The target was a YafQ family toxin from Acetomicrobium, the toxin half of a type II toxin-antitoxin system; toxins of this family cut messenger RNA. The binder was a nanobody of 122 residues. The binding effects described here are predictions from computation, not results from the bench, and the structures are models too.

Target sequence: MLDIRYSSQFKKDIRRLKRQGKDLEKLREAILLLAEGVALPAHYLDHSLRGQWNKYREIHIENDWILIYRKTEKELSFSFNRFTFRTF
Starting nanobody sequence: QVQLVESGGGLVQPGGSLRLSCAASGFSISISTMGWYRQAPGKQRELVARFDFIDDADYADSVKGRFTISGDNAKNTVYLQMNSLKPEDTAVYYCNAIRLVRGSSGEKETYWGQGTQVTVSS

Structure prediction before any mutation:
Amino acid sequence: MLDIRYSSQFKKDIRRLKRQGKDLEKLREAILLLAEGVALPAHYLDHSLRGQWNKYREIHIENDWILIYRKTEKELSFSFNRFTFRTF
Amino acid sequence: QVQLVESGGGLVQPGGSLRLSCAASGFSISISTMGWYRQAPGKQRELVARFDFIDDADYADSVKGRFTISGDNAKNTVYLQMNSLKPEDTAVYYCNAIRLVRGSSGEKETYWGQGTQVTVSS
Repeated sequence: MLDIRYSSQFKKDIRRLKRQGKDLEKLREAILLLAEGVALPAHYLDHSLRGQWNKYREIHIENDWILIYRKTEKELSFSFNRFTFRTF
Repeated sequence: QVQLVESGGGLVQPGGSLRLSCAASGFSISISTMGWYRQAPGKQRELVARFDFIDDADYADSVKGRFTISGDNAKNTVYLQMNSLKPEDTAVYYCNAIRLVRGSSGEKETYWGQGTQVTVSS
């Protein structure tokens, strides 16, 4: 069983997302999939970050909602949620 | 197989303290809603404390400031620290877990421990 960790920033992000009315059940489902080690559906766009952050990965819970995490053989860590606002 | 095993109950004088433990197996508490409920003789089971990985801890009004729920993810164990105990806290305390079932939005499984007796009397 993986050692699952949530950072203090992640917990602050959760409170912000709740105030914004985001559907936190989407987050719970994504975390469950990552914890169970199953292949993620393609729509999550799971990929590594670049540069100094290359041990971290990101997935898209929604187009503008990004979850940042790290996974090793023994540990699954959730670092923060980022809300990306895009204008075309 | 999911199991919840409570321990730490006992007899204590008013003003005393106890720490209850709930050892979980078959699932991870770090992706579950964990809680403590209690039931006194002749009464309905009531929520005492609850938390999960997304929500801050929630407490019954009658125990706020006296009881603290916490978890140790490495030991897969949930605790209830009970301070300033009163005779009205006398009850069987039950550990509760709610797990999200993968693959179906909104489906949840609920599990109960067998309970541990807490008796507060002079």

The site on the target combined a helical face with the N-terminal strand beside it. I14, L24, I31 and L32 gave it a greasy surface, R28 and K18 supplied positive charge, and E29 and E36 supplied negative charge. M1, I4 and Y6 formed the neighbouring edge.

In the starting nanobody, CDR1 met that edge through S28, S30 and I31. CDR2 lay over the helices: F53 and I54 made nonpolar contacts, while D52 and D55 formed salt bridges with target R28, and D55 with K18 as well. In CDR3, L100 touched R28 and E29, and R102 paired with E36. This nanobody was the first "current lead", the design against which each candidate was compared.

### Candidate 1: F53V + R102N

The outcome of F53V + R102N for engagement of the target was, by prediction, a loss. The current lead was kept. F53, in CDR2, had rested against target Y6, R28 and I31, and R102, in CDR3, had held E36 by a salt bridge. The model gave no reliable placement for either replacement. Valine is smaller than phenylalanine and asparagine carries no charge, so both contacts were probably weakened, but the two changes cannot be separated.

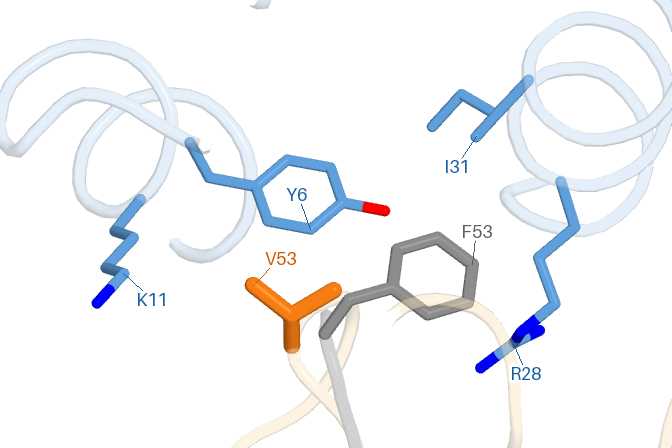
Close-up of F53V, with the old side chain in gray, the new one in orange and target residues Y6, K11, R28 and I31 in blue. Here and below, any dashes link polar atoms that lie close in one sampled model; the description keeps to bonds found in a majority of the models.

### Candidate 2: D52E + F53M

If the binder took on D52E + F53M, its engagement with the target would likely be impaired. The lead did not change. E52 kept the CDR2 salt bridge with target R28 but came close to E25, which has the same negative charge. M53 still touched Y6 and R28 but no longer reached I31. Nearby, I54 lost L24 and R28, and D55 lost K18. The repulsion from E25 and the missing aromatic ring may both have contributed.

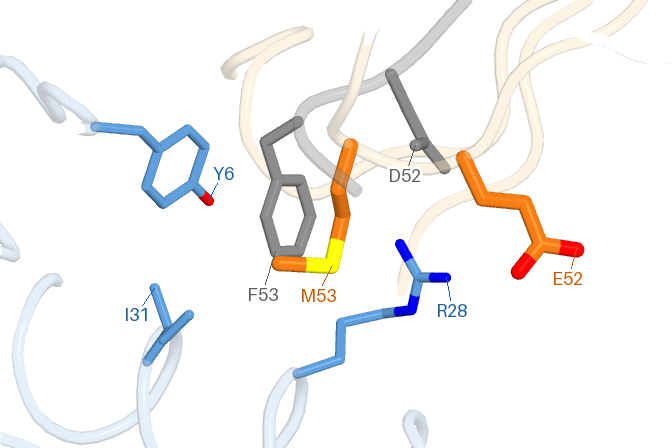
Close-up of F53M and D52E, with target residues Y6, R28 and I31.

### Candidate 3: F27Y + I31L + F53A

Bottom line on F27Y + I31L + F53A: poorer predicted binding, and no change of lead. In CDR1, F27 had only grazed target M1, while I31 had packed against I4 and L32. F53 had covered Y6, R28 and I31. None of the new side chains could be placed with confidence. Alanine removes nearly all of the bulk at position 53, which is a plausible cause, though the other two changes may have played a part.

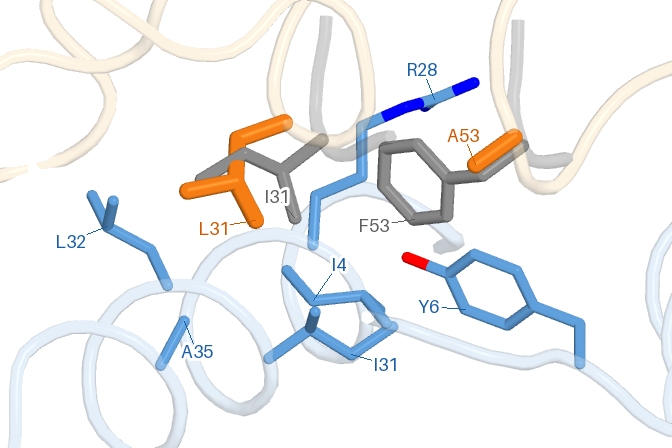
Close-up of I31L and F53A, with target residues I4, Y6, R28, I31, L32 and A35.

### Candidate 4: I54L + L100I

Here I54L + L100I was examined. Binding to the target was predicted to be about the same, and the current lead stayed in place. In CDR2, L54 kept the contacts of I54 with target I14, L24 and R28 and added L27. In CDR3, I100 held R28 and exchanged E29 for L32. R102 lost its contacts with E36, including the salt bridge. Both changes swapped one nonpolar side chain for another of equal size, which fits a small net effect.

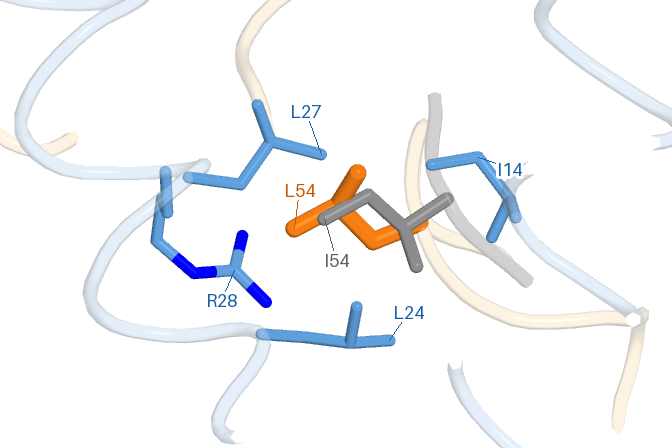
Close-up of I54L, with target residues I14, L24, L27 and R28.

### Candidate 5: F27R + F53L

After F27R + F53L, the binder was predicted to show a large loss in affinity relative to the current lead, which was retained. F27 had made little contact with the target, only brushing M1, whereas F53 had packed on Y6, R28 and I31. Neither new residue had a dependable modelled position. Leucine is nonpolar but lacks an aromatic ring, and arginine put a charge where a greasy residue had been. Which mattered more is unknown.

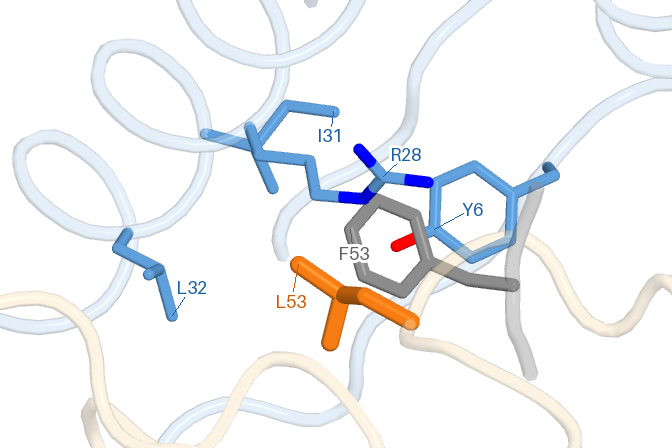
Close-up of F53L, with target residues Y6, R28, I31 and L32.

### Candidate 6: D52Y + I54E

In silico, the D52Y + I54E variant's affinity declined far below that of the current lead, which remained the reference. D52 had formed a salt bridge with target R28, and I54 had packed on I14, L24 and R28. The variant had no trustworthy pose. Tyrosine could not replace the charge pairing, and glutamate would have set a charge against the nonpolar I14 and L24. Either change, or both, could explain the drop.

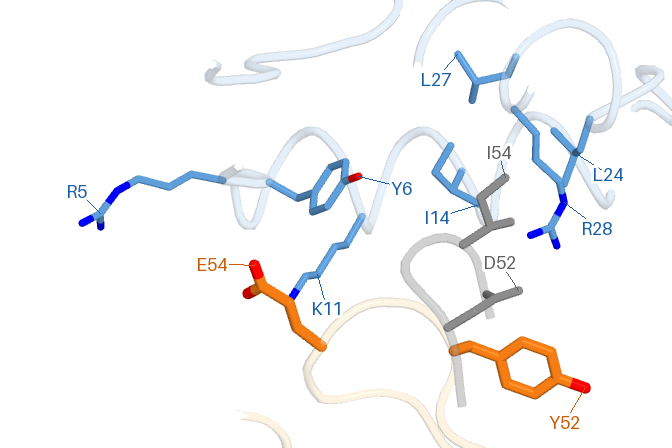
Close-up of I54E and D52Y laid onto the earlier design's pose, with target residues R5, Y6, K11, I14, L24, L27 and R28.

### Candidate 7: S28A + I54K

The outcome of S28A + I54K for engagement of the target was a large predicted loss, so the lead was unchanged. S28, in CDR1, had touched target M1, and I54 had sat on I14, L24 and R28. The new contacts could not be modelled with confidence. Lysine at 54 would have brought a positive charge towards the positively charged R28, a likely liability, although S28A was not tested separately.

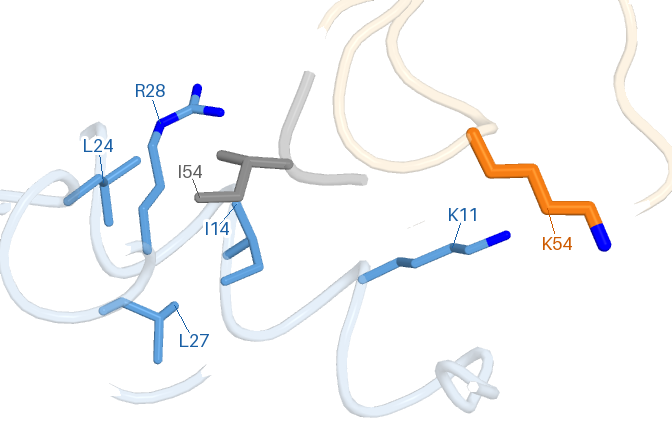
Close-up of I54K laid onto the earlier design's pose, with target residues I14, K11, L24, L27 and R28.

### Candidate 8: S30L + I54L

If the binder took on S30L + I54L, its engagement with the target would likely be impaired. The current lead was not replaced. S30, in CDR1, had packed on target I4 and formed a hydrogen bond to Y6 through its own backbone. The variant's pose was too uncertain to show what became of these contacts. Since I54L had been tolerated alongside L100I, the bulkier leucine at 30 is the likelier problem, but this was not isolated.

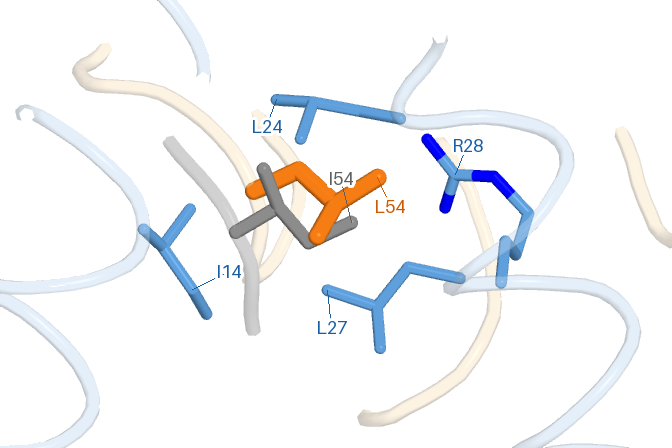
Close-up of I54L, with target residues I14, L24, L27 and R28.

### Candidate 9: I54F + L100V + V101Y

Bottom line on I54F + L100V + V101Y: poorer predicted binding, with the lead kept. I54 had contacted target I14, L24 and R28, and L100 had contacted R28 and E29; V101, also in CDR3, had no steady contact. No new contact could be assigned reliably. Phenylalanine may have been too large for the space I54 had filled, but three simultaneous changes leave the cause open.

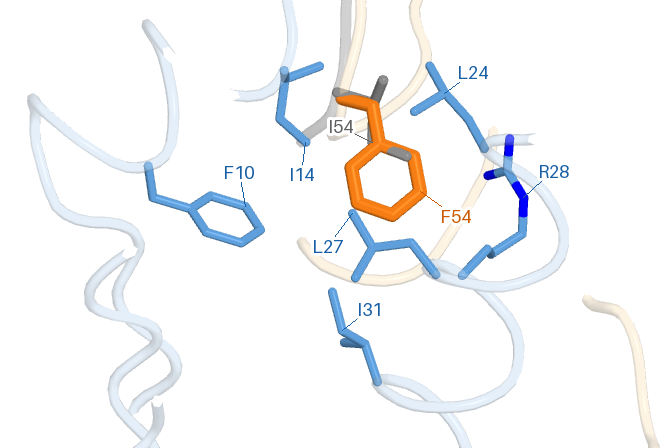
Close-up of I54F, with target residues F10, I14, L24, L27, R28 and I31.

### Candidate 10: S30E + I54W + L100E

Here S30E + I54W + L100E was examined. Binding to the target was predicted to be greatly diminished, and the current lead stood. The changes fell on the S30 contacts with target I4 and Y6, the I54 contacts with I14, L24 and R28, and the L100 contacts with R28 and E29. The model could not settle the new arrangement. Glutamate at 100 would have faced the like charge of E29, one possible reason among several.

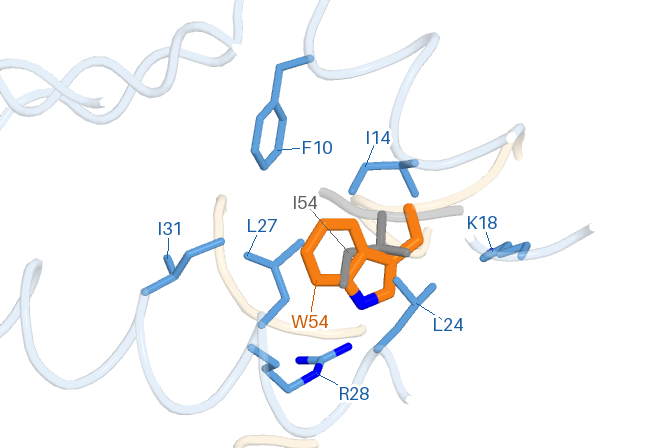
Close-up of I54W, with target residues F10, I14, K18, L24, L27, R28 and I31.

### Candidate 11: G106R

After G106R, the binder was predicted to show a gain in affinity over the current lead, and it became the new lead. G106, in CDR3, had made no steady contact. R106 formed salt bridges with target D23 and E29 and packed on E25. In exchange, I54 lost R28 and R102 lost E36. As the only change, G106R can be credited with the gain, probably because it placed a positive charge among acidic residues.

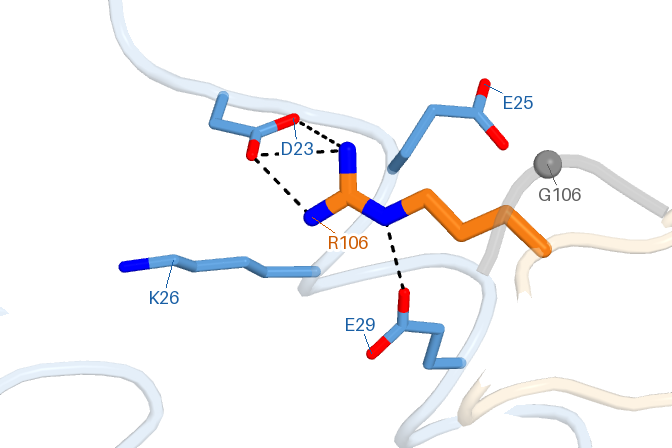
Close-up of G106R, with target residues D23, E25, K26 and E29.

### Candidate 12: S28W + I54T + L100Y

In silico, the S28W + I54T + L100Y variant's affinity improved over the current lead, and it took over that role. W28 spread across target M1, I4, A35 and E36, and its side chain hydrogen-bonded to the backbone of L2. T54 kept L24 and gained hydrogen bonds to K18, through its own backbone, and to R28. Y100 kept only R28, losing E29 and L32. R102 regained E36, while R106 lost D23 and K108 lost E25. The large aromatic surface of W28 may have helped most, but the changes were made together.

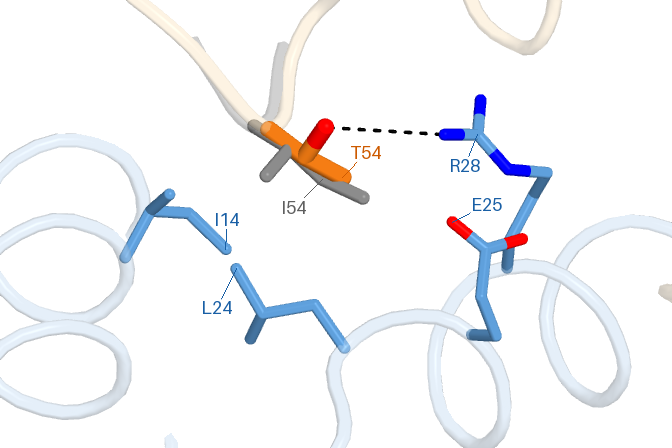
Close-up of I54T, with target residues I14, L24, E25 and R28.

### Candidate 13: G26Y + Y100Q

The outcome of G26Y + Y100Q for engagement of the target was a predicted improvement, and this candidate became the lead. Y26, in CDR1, made no steady contact, much as G26 had barely reached M1. Q100 left target R28 for E29 and L32. W28 gained L32, the backbone of G103 hydrogen-bonded to E36, and R106 recovered its salt bridge with D23. R102 lost its contacts with E36 and V38. Glutamine's polarity suits a place beside E29, though the share owed to each change is unresolved.

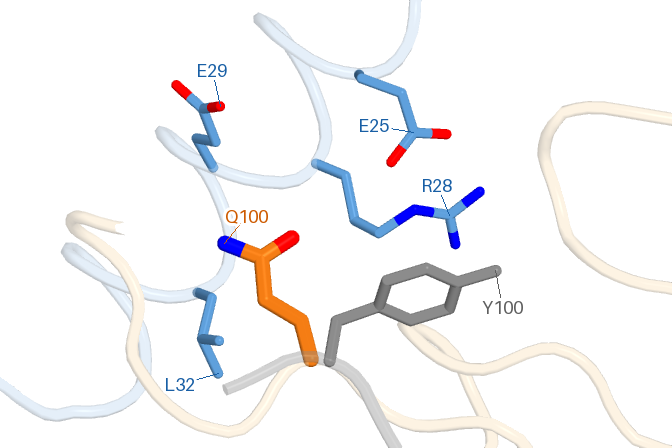
Close-up of Y100Q, with target residues E25, R28, E29 and L32.

### Candidate 14: F53W + Q100Y + R102N

If the binder took on F53W + Q100Y + R102N, its engagement with the target would likely be severely impaired. The lead was retained. By this stage F53 packed on target Y6, F10, I14, L27, R28 and I31; W53 kept all of these and added L24. Y100 returned to R28, giving up E29 and L32. In CDR1, W28 lost L32, S30 lost I4, and I31 lost its backbone hydrogen bond to R28. The larger tryptophan may have shifted the loops, but the contacts do not fully explain so large a drop.

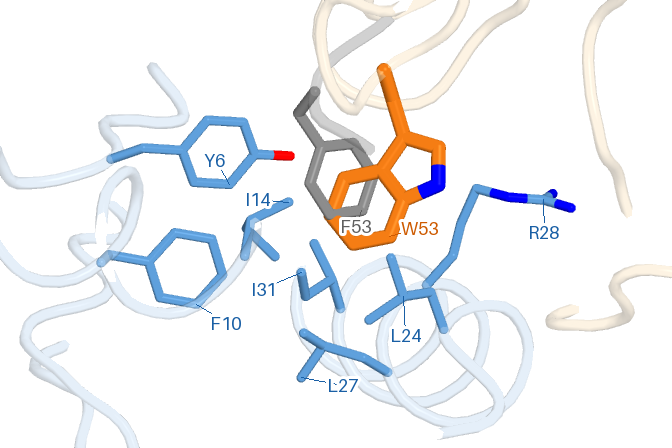
Close-up of F53W, with target residues Y6, F10, I14, L24, L27, R28 and I31.

### Candidate 15: G103L

Bottom line on G103L: poorer predicted binding, and the lead stayed as it was. L103 packed on target L32, L33, E36 and V38, but the backbone hydrogen bond from position 103 to E36 was gone, and Q100 lost E29. This was a single change, so the loss belongs to it. The added nonpolar contact apparently did not repay the polar contacts given up.

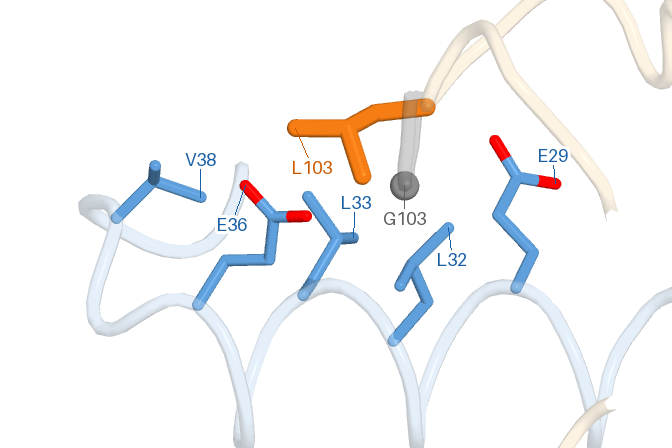
Close-up of G103L, with target residues E29, L32, L33, E36 and V38.

### Candidate 16: Y26G + F53W

Here Y26G + F53W was examined. Binding to the target was predicted to be diminished, and the lead was not displaced. G26 again only grazed target M1. W53 added L24 to the contacts of F53, yet D52 lost its salt bridge with R28, D55 lost its own with K18, and Q100 lost E29. The extra bulk at 53 probably cost more in charge pairing than it returned, although Y26G may have contributed.

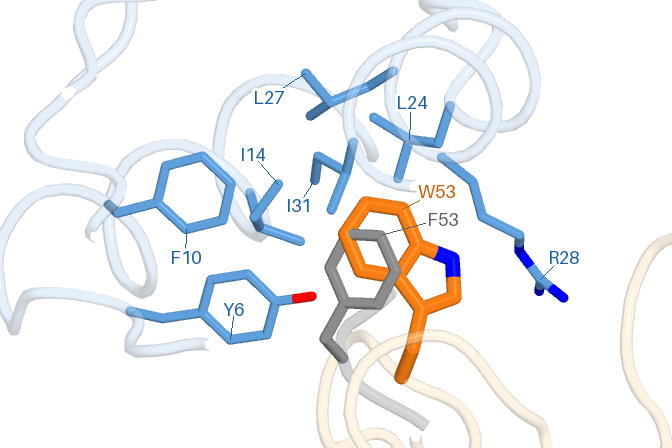
Close-up of F53W, with target residues Y6, F10, I14, L24, L27, R28 and I31.

### Final design

The best design overall was candidate 13, which carried G106R, S28W, I54T, G26Y and the change of L100 to glutamine by way of tyrosine. It was predicted to bind far better than the starting nanobody, with a confidently modelled interface.

Final nanobody sequence: QVQLVESGGGLVQPGGSLRLSCAASYFWISISTMGWYRQAPGKQRELVARFDFTDDADYADSVKGRFTISGDNAKNTVYLQMNSLKPEDTAVYYCNAIRQVRGSSREKETYWGQGTQVTVSS

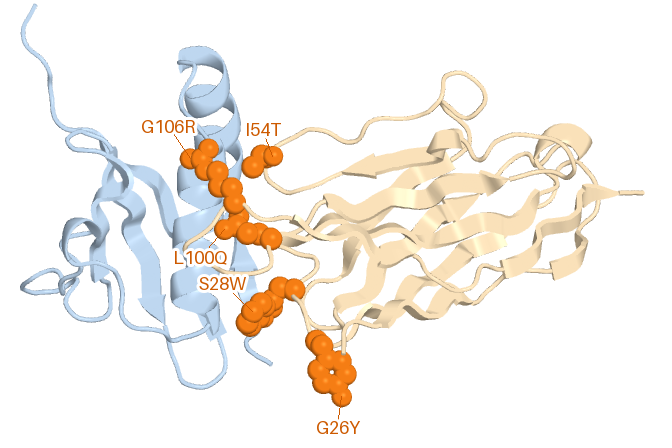
The whole final complex, with the target in pale blue, the binder in pale orange and the side chains that differ from the start as orange spheres.

### What this target wants from a binder

The predictions favor phenylalanine at binder position 53, over target Y6, F10, I14, L27, R28 and I31. Valine, methionine, alanine, leucine and tryptophan all appeared only in candidates that ranked lower, always with other changes. Beside it, aspartates at 52 and 55 suit R28 and K18.

Position 54 favors a modest side chain. Threonine was part of a gain and leucine was once neutral, whereas charged or large aromatic residues accompanied losses. In CDR1, tryptophan at 28 appears to suit the edge formed by L2, I4, L32 and A35, and serine at 30 is best left alone.

In CDR3, the clearest lesson is arginine at 106, which answers the acidic D23 and E29. Glycine at 103 should stay, since leucine alone lowered the prediction. Position 100 accepts glutamine beside E29 and L32; glutamate there came with a large loss. The main things to avoid are negative charge near E25 and E29, positive charge near R28, and extra bulk that costs existing polar contacts.